An arginine on one of the target's helices sits amid four side chains of the starting binder, two of which form salt bridges with it. The target is a bacterial response regulator transcription factor, and the binder is a 71-residue helical miniprotein. All structures and binding outcomes here are computed, not measured.

Target sequence: MNGLIVDDHQLFVAGIKHVLKQLDDNITISEAPDAERCLEILSENRDMDFLLLDLHLPGLDGLAVLEILRNRWPWIPVLIVTGTQDAHIAQRVIDSGAAGYLCKTSPPSEFVEAIRQVLNGEVYISAEQSAFIQKIDEKETDGGLVTRFTSRQLEVLNLMAQGHPNKIIASKLGLTEHTVKVHISNIFHTMGVHNRTACVKEAVRIGIVHLPTDS

Starting binder, the first running best: MDTIEELIERFEELVSMLKIYIGLLEYLLEKLKKSSNPEERKRLIEEIIITIRDIIEIIEKMIEIIEEMLQ

Predicted complex (target, then binder):
């Protein structure tokens, strides 16, 4: 498992790297103090499984970095980490396509839980933000399901809808076949389906993917 | 409807993103100059092409914002 922490606060980074070993005994955590180093690492390493991004980076706003990541590496789930807790910032972060939002003062166990949920195809939202998102879901029909997938899972789902086998999906996304199988299993669970054909049909029906013959 | 101030802020964000993409392009070119592995060189060339396409997309969005300011 490969993670990237984009943050210039060395004590926080050192502390959280220790906690994240609970995800996988063989976890590799890379560190970037700024956006430039983040992009350099990602351009060289295509099998990044998750990213923790500080909103307050030297030189560039973290939301701008999030937009770059969503455009260039949309398959990598990005959890935003910040020193302040603000419901309006949390909403903007999720609307910008982040897989979650965490406060740096959160208990260490919350970081492990958040990353597990994101890797399992869920969006991590704190209890205090969940009521706000649930009201949006109640008013949104098919669009609400998109917020329950990570960026990685949406990319896996799109490539699956194009008819690519797991080996090709893994190659295109810079993942192992094992990681792709885990993502597909979680997508099936989230969609309430039991096979690939049913999954693709449901994804097209609700409008989160488009088949070439439909476009 | 976006105000002129909101449009300026969006434009400034795109300029910041453009600077980051240009930095990535320079980094990839330096890596390509130092690479002797044919498969690595192919991968780096592909990343450069993608980076250039991303830069073009940013510039197109910048034009759209300026056009919106004319309205």
């Amino acid at each position: 498992m490969n993670g990237l922490i984009v943050d210039d606060h060395q004590l926080f980074v050192a502390g959280i790297k220790h906690v994240l070993k609970q995800l996988d005994d063989n976890i590799t955590i890379s560190e970037a103090p700024d956006a430039e180093r983040c992009l350099e690492i990602l351009s060289e390493n295509r099998d990044m499984d998750f990213l923790l991004l500080d909103l307050h980076l030297p030189g560039l706003d973290g939301l701008a970095v999030l937009e770059i990541l969503r455009n260039r590496w949309p398959w990598i789930p990005v959890l935003i980490v910040t020193g302040t807790q603000d419901a309006h910032i949390a909403q903007r972060v999720i609307d910008s396509g982040a897989a979650g939002y965490l406060c740096k003062t959160s208990p260490p166990s919350e970081f492990v839980e958040a990353i597990r949920q994101v890797l399992n195809g869920e969006v991590y939202i704190s209890a205090e933000q969940s009521a706000f998102i649930q009201k949006i879901d109640e008013k949104e029909t098919d669009g609400g399901l998109v917020t329950r997938f990570t960026s990685r899972q949406l990319e896996v789902l799109n490539l699956m809808a194009q008819g690519h086998p797991n080996k090709i999906i893994a190659s295109k996304l810079g993942l192992t076949e094992h990681t792709v199988k885990v993502h597909i299993s979680n997508i099936f669970h989230t969609m309430g389906v039991h096979n690939r054909t049913a999954c693709v049909k449901e994804a097209v029906r609700i409008g989160i993917v488009h088949l070439p013959t439909d476009s | 409807m976006d105000t002129i101030e909101e449009l300026i802020e969006r434009f400034e964000e795109l300029v910041s993103m453009l600077k980051i993409y240009i930095g990535l392009l320079e980094y990839l070119l330096e890596k390509l100059k130092k690479s002797s592995n044919p498969e690595e060189r192919k991968r780096l060339i592909e990343e450069i092409i993608i980076t250039i396409r991303d830069i073009i997309e940013i510039i197109e969005k910048m034009i759209e914002i300026i056009e919106e300011m004319l309205q």

Would the binder bind better or worse after E13D, T51G and D54N? Its E13 lies near the like-charged target D61, and T51 hydrogen-bonds to that arginine, target R72. Binder D54 salt-bridges to R72 and hydrogen-bonds to target N71.

Worse, apparently, and no reliable pose is predicted. Weakening the polar grip on R72 is a plausible cause, though the three substitutions cannot be separated.

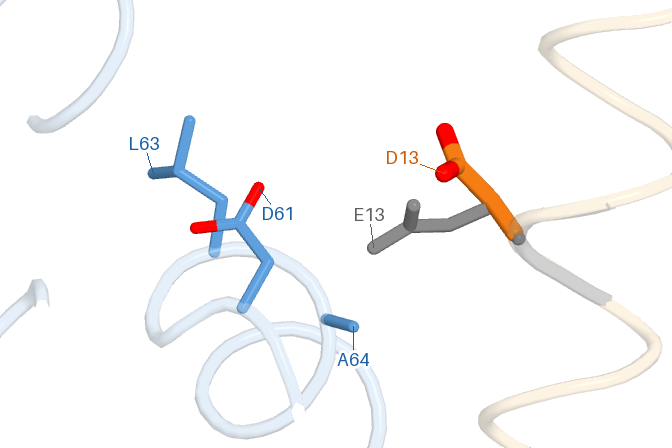
E13D near target D61, L63 and A64, with the old side chain gray, the new one orange and target residues blue. Each close-up shows one of several predicted models, with close polar atoms joined by dashes; some don't hold up in repeat predictions, and the text doesn't count them.

How does Y27G affect recognition of the target? Y27, on the binder's first helix, rests against target E40 and E44 and hydrogen-bonds to the latter.

Predicted recognition suffers, and the mutant's placement is uncertain. Glycine removes the ring and favors helices poorly, either of which could matter.

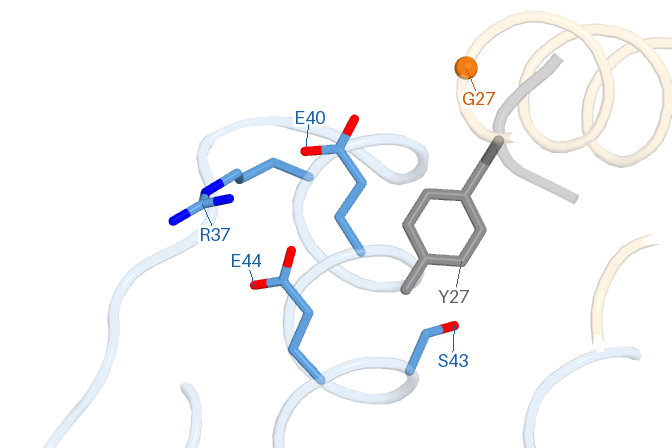
Y27G with target R37, E40, S43 and E44.

Does the R43F mutant outperform the running best? R43, on the binder's second helix, hydrogen-bonds to the backbone of target S43.

No, predicted performance is on par, so arginine stays. Phenylalanine leans on target R46 instead, perhaps trading one modest contact for another.

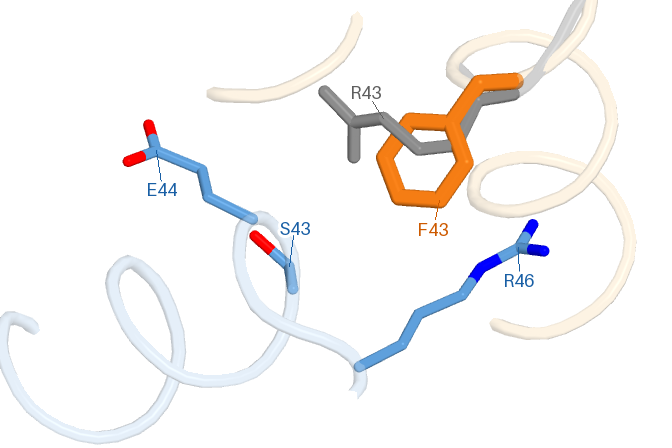
R43F with target S43, E44 and R46.

Is K31F predicted to be an improvement? Binder K31, late in the first helix, forms a salt bridge with target E44.

No, it is a step backward, with no convincing modelled complex. An uncharged ring cannot replace the salt bridge, which probably explains the loss.

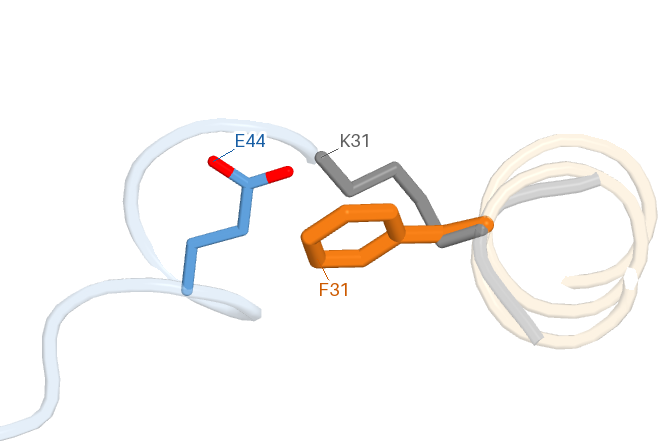
K31F beside target E44.

Weaker or stronger: the binder with R43L, I50F and K61R? Along its second helix, R43 bonds to target S43's backbone, I50 lies against target R72, and K61 grazes target E67.

Weaker, by prediction, and the pose is unresolved. Leucine's side chain cannot make the hydrogen bond and phenylalanine might crowd R72, but no single substitution can be blamed.

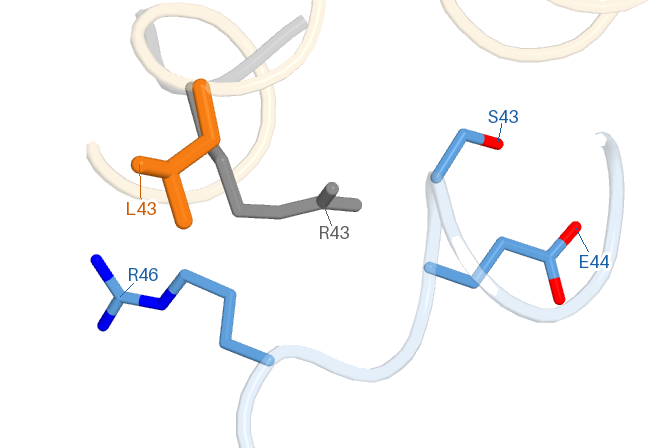
R43L with target S43, E44 and R46.

What's the likely effect of E57Q? Binder E57, on the second helix, only brushes target N71.

Likely no real change in predicted binding, and the starting design remains the running best. Glutamine brushes N71 just as lightly, suggesting that this charge matters little.

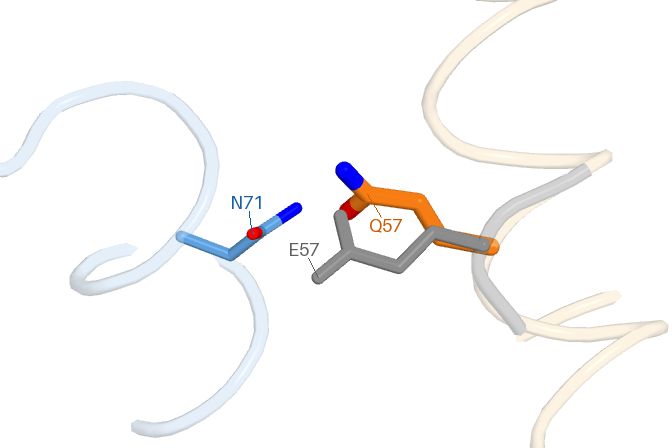
E57Q beside target N71.

Would binding be better or worse after Y21D and L24Y? On the binder's first helix, Y21 sits against target I68 and L24 against target L39.

Worse, the prediction says, with no dependable pose. Aspartate puts a charge beside a hydrophobic residue, and tyrosine brings a hydroxyl that may be costly to bury. Either or both could be responsible.

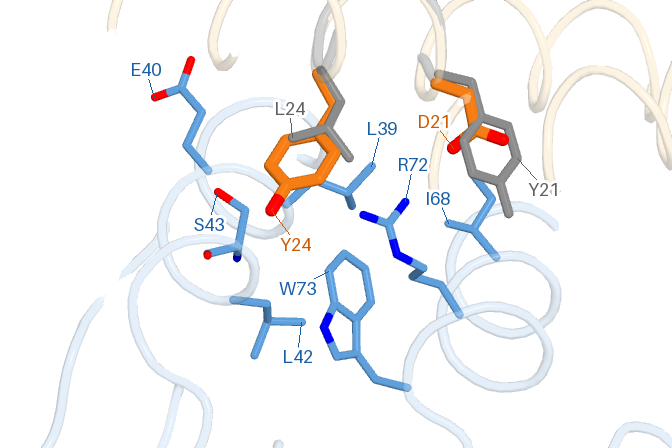
L24Y and Y21D with target residues including L39, S43, I68 and W73.

What does D54R do to recognition? Binder D54 engages target N71 by a hydrogen bond and target R72 by a salt bridge.

Recognition is expected to suffer, and no clear binding mode emerges. Reversing the charge probably turns attraction to R72 into repulsion.

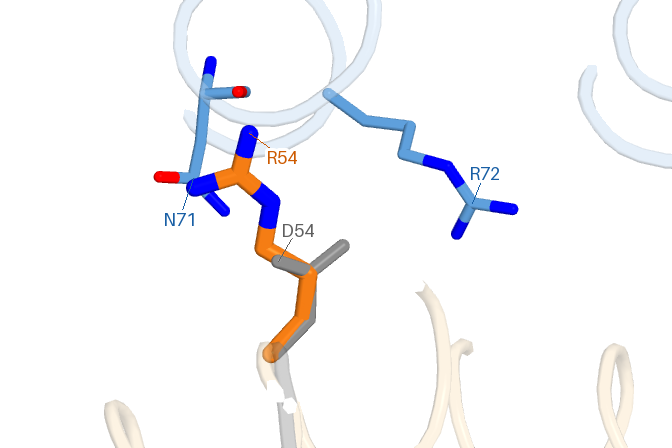
D54R with target N71 and R72.

Is it fair to say that the E9K mutant outperforms the running best? Binder E9, early in the first helix, has no lasting contact with the target.

Yes, it is predicted to, and it becomes the running best. Lysine makes no lasting contact either, and binder I20 loses touch with target I68. The contacts do not explain this gain.

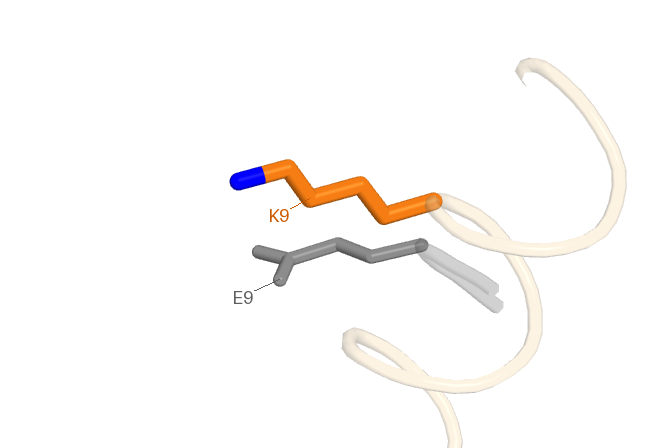
E9K, with no target residue near enough to draw.

Are S16Q and Y27W together predicted to improve on the running best? Binder S16 grazes target L60, while Y27 lies against target E40 and E44, hydrogen-bonding to E44.

No, they are a large step backward, and the pair is dropped. Both side chains grow and the tyrosine hydroxyl disappears, but without a trustworthy pose the cause remains unclear.

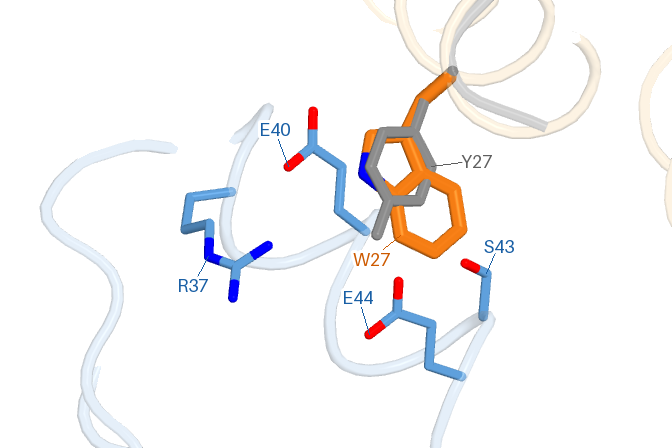
Y27W with target R37, E40, S43 and E44.

Weaker or stronger: the binder with I20L? Its I20, midway along the first helix, currently touches target E36 and L60.

Stronger, as modelled, so L20 joins K9 in the running best. Leucine keeps both contacts and adds target A35 and I68. It branches farther from the backbone than isoleucine, which may fit this mostly hydrophobic patch better.

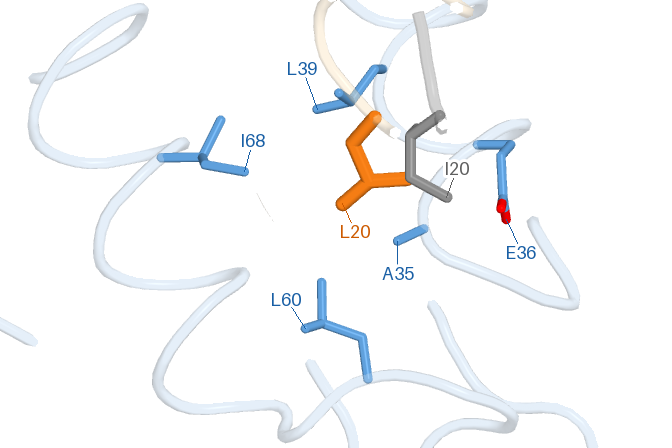
I20L with target A35, E36, L39, L60 and I68.

What's the likely effect of E13H, S16Q and I50Q? Binder E13 sits near the negative target D61, S16 just reaches target L60, and I50 rests on target R72.

Likely a gain in predicted binding, and all three carry forward. H13 meets target L63 and A64 and hydrogen-bonds to target E67, which loses a salt bridge with binder R10. Q16 settles against target L60 and bonds to the backbone of D61, while Q50 keeps the R72 contact. Binder L20 also picks up target L39. Reduced repulsion and new hydrogen bonds plausibly help, but the credit belongs to the set.

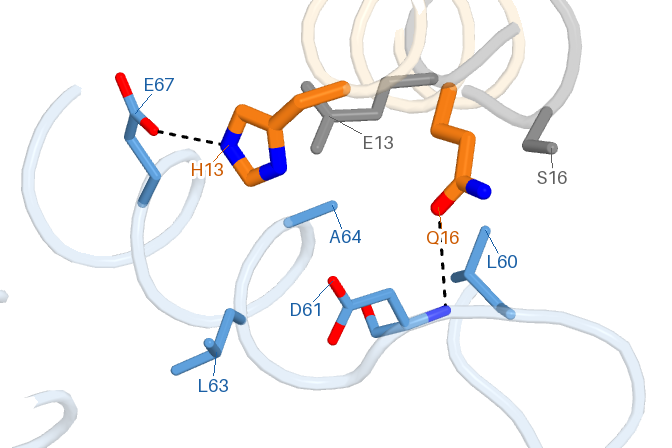
E13H and S16Q with target L60, D61, L63, A64 and E67.

Would the binder bind better or worse after E57M? In the running best, its E57 has no persistent partner on the target.

Neither: computed binding is similar, and glutamate stays. Methionine only skims target N71, again suggesting a peripheral position.

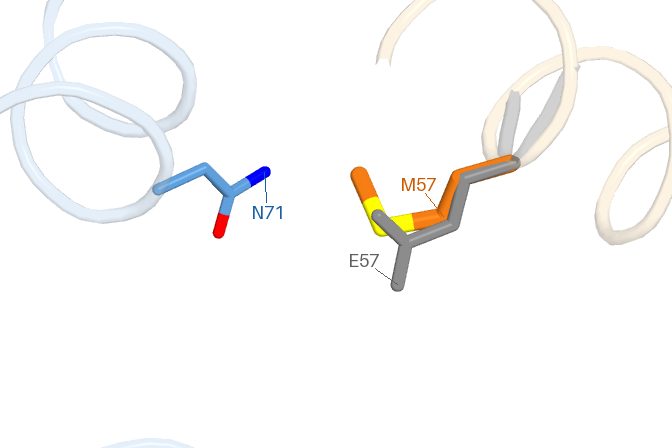
E57M beside target N71.

How do L24F and Y27W affect recognition? Binder L24 touches target L39, and Y27 still contacts target E40 and E44, with a hydrogen bond to E44.

Predicted recognition improves, and both enter the running best. F24 spans target L39, S43 and W73, while W27 covers target E40, S43 and E44 without the hydrogen bond. Binder E47 gains a hydrogen bond to target S43 and loses a backbone one to target R72, and binder L20 lets go of L39.

Broader aromatic packing probably helps, though neither substitution is tested alone. Y27W and S16Q fare badly as a pair on an earlier running best yet now coexist, so their effect seems to depend on the surrounding residues.

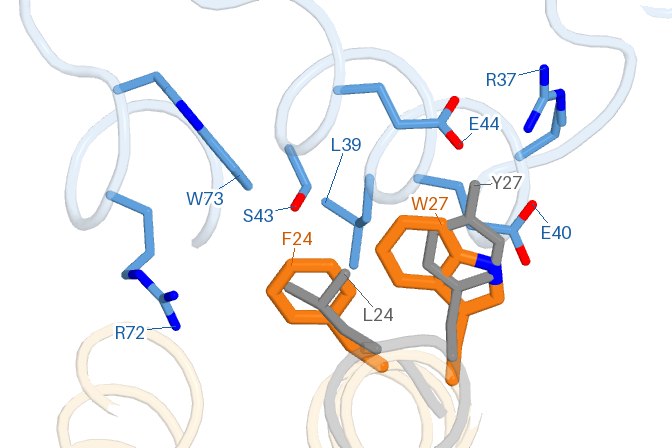
L24F and Y27W with target residues including L39, E40, S43, E44 and W73.

Does the mutant with T3S, K19R and I52V outperform the running best? These binder residues sit in the opening loop, first helix and second helix respectively, none in sustained contact with the target.

No, modelled performance is on par, and none is kept. The conservative replacements find no steady partners either, and binder E47 comes to rest against target S43 without evident benefit.

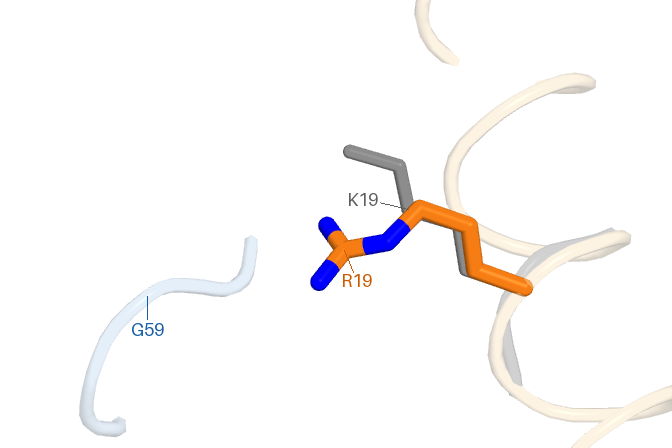
K19R near target G59.

Is N37D predicted to be an improvement? Binder N37, in the loop between the helices, makes no regular contact with the target.

No, it is roughly equal, so asparagine stays. Aspartate also leaves the target unengaged, presumably giving its charge little to do.

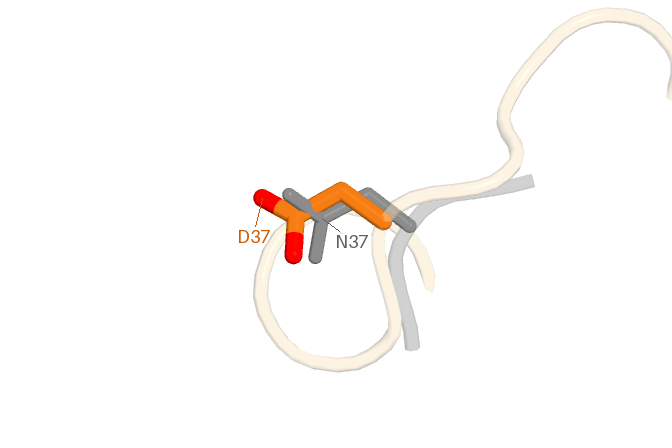
N37D, with no target residue near enough to draw.

The overall best design carries E9K, E13H, S16Q, I20L, L24F, Y27W and I50Q. It is predicted to bind far better than the start, with a confidently modelled interface.

Final binder: MDTIEELIKRFEHLVQMLKLYIGFLEWLLEKLKKSSNPEERKRLIEEIIQTIRDIIEIIEKMIEIIEEMLQ

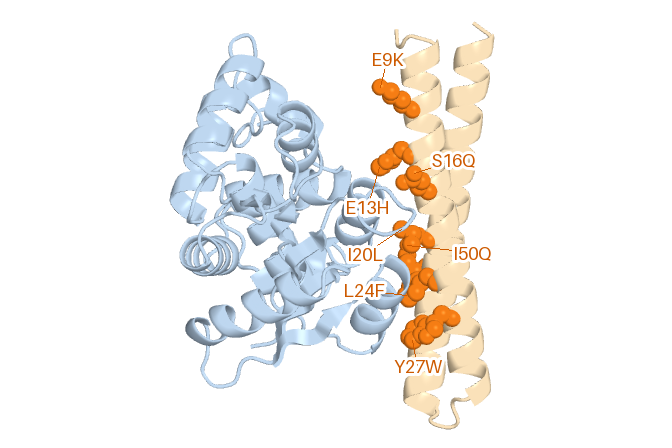
The whole final complex, with the target pale blue, the binder pale orange and side chains that differ from the start as orange spheres.

What does this target want from a binder?

The predictions favor a hydrophobic stripe along the first helix. Binder L20 fits among target A35, E36, L60, V65 and I68, while binder M17 and Y21 also cover I68. Large aromatics at binder positions 24 and 27, favored as a pair, extend the stripe over target L39, W73, S43 and nearby glutamates.

Polar side chains flank it. At one end, binder H13 and Q16, adopted together with Q50, hydrogen-bond to target E67 and the D61 backbone. At the other, binder K31 supplies a positive charge for target E44. On the binder's second helix, Q50, T51 and the acidic D54 hold target R72, while R43 and E47 bond to target S43. Lysine is also favored over glutamate at binder position 9, for reasons the contacts leave open.

The predictions argue against glycine at binder position 27, phenylalanine at 31 and arginine at 54. Combined substitutions suggest, less firmly, avoiding a charge at 21 alongside tyrosine at 24, or stripping away the polar partners of target R72.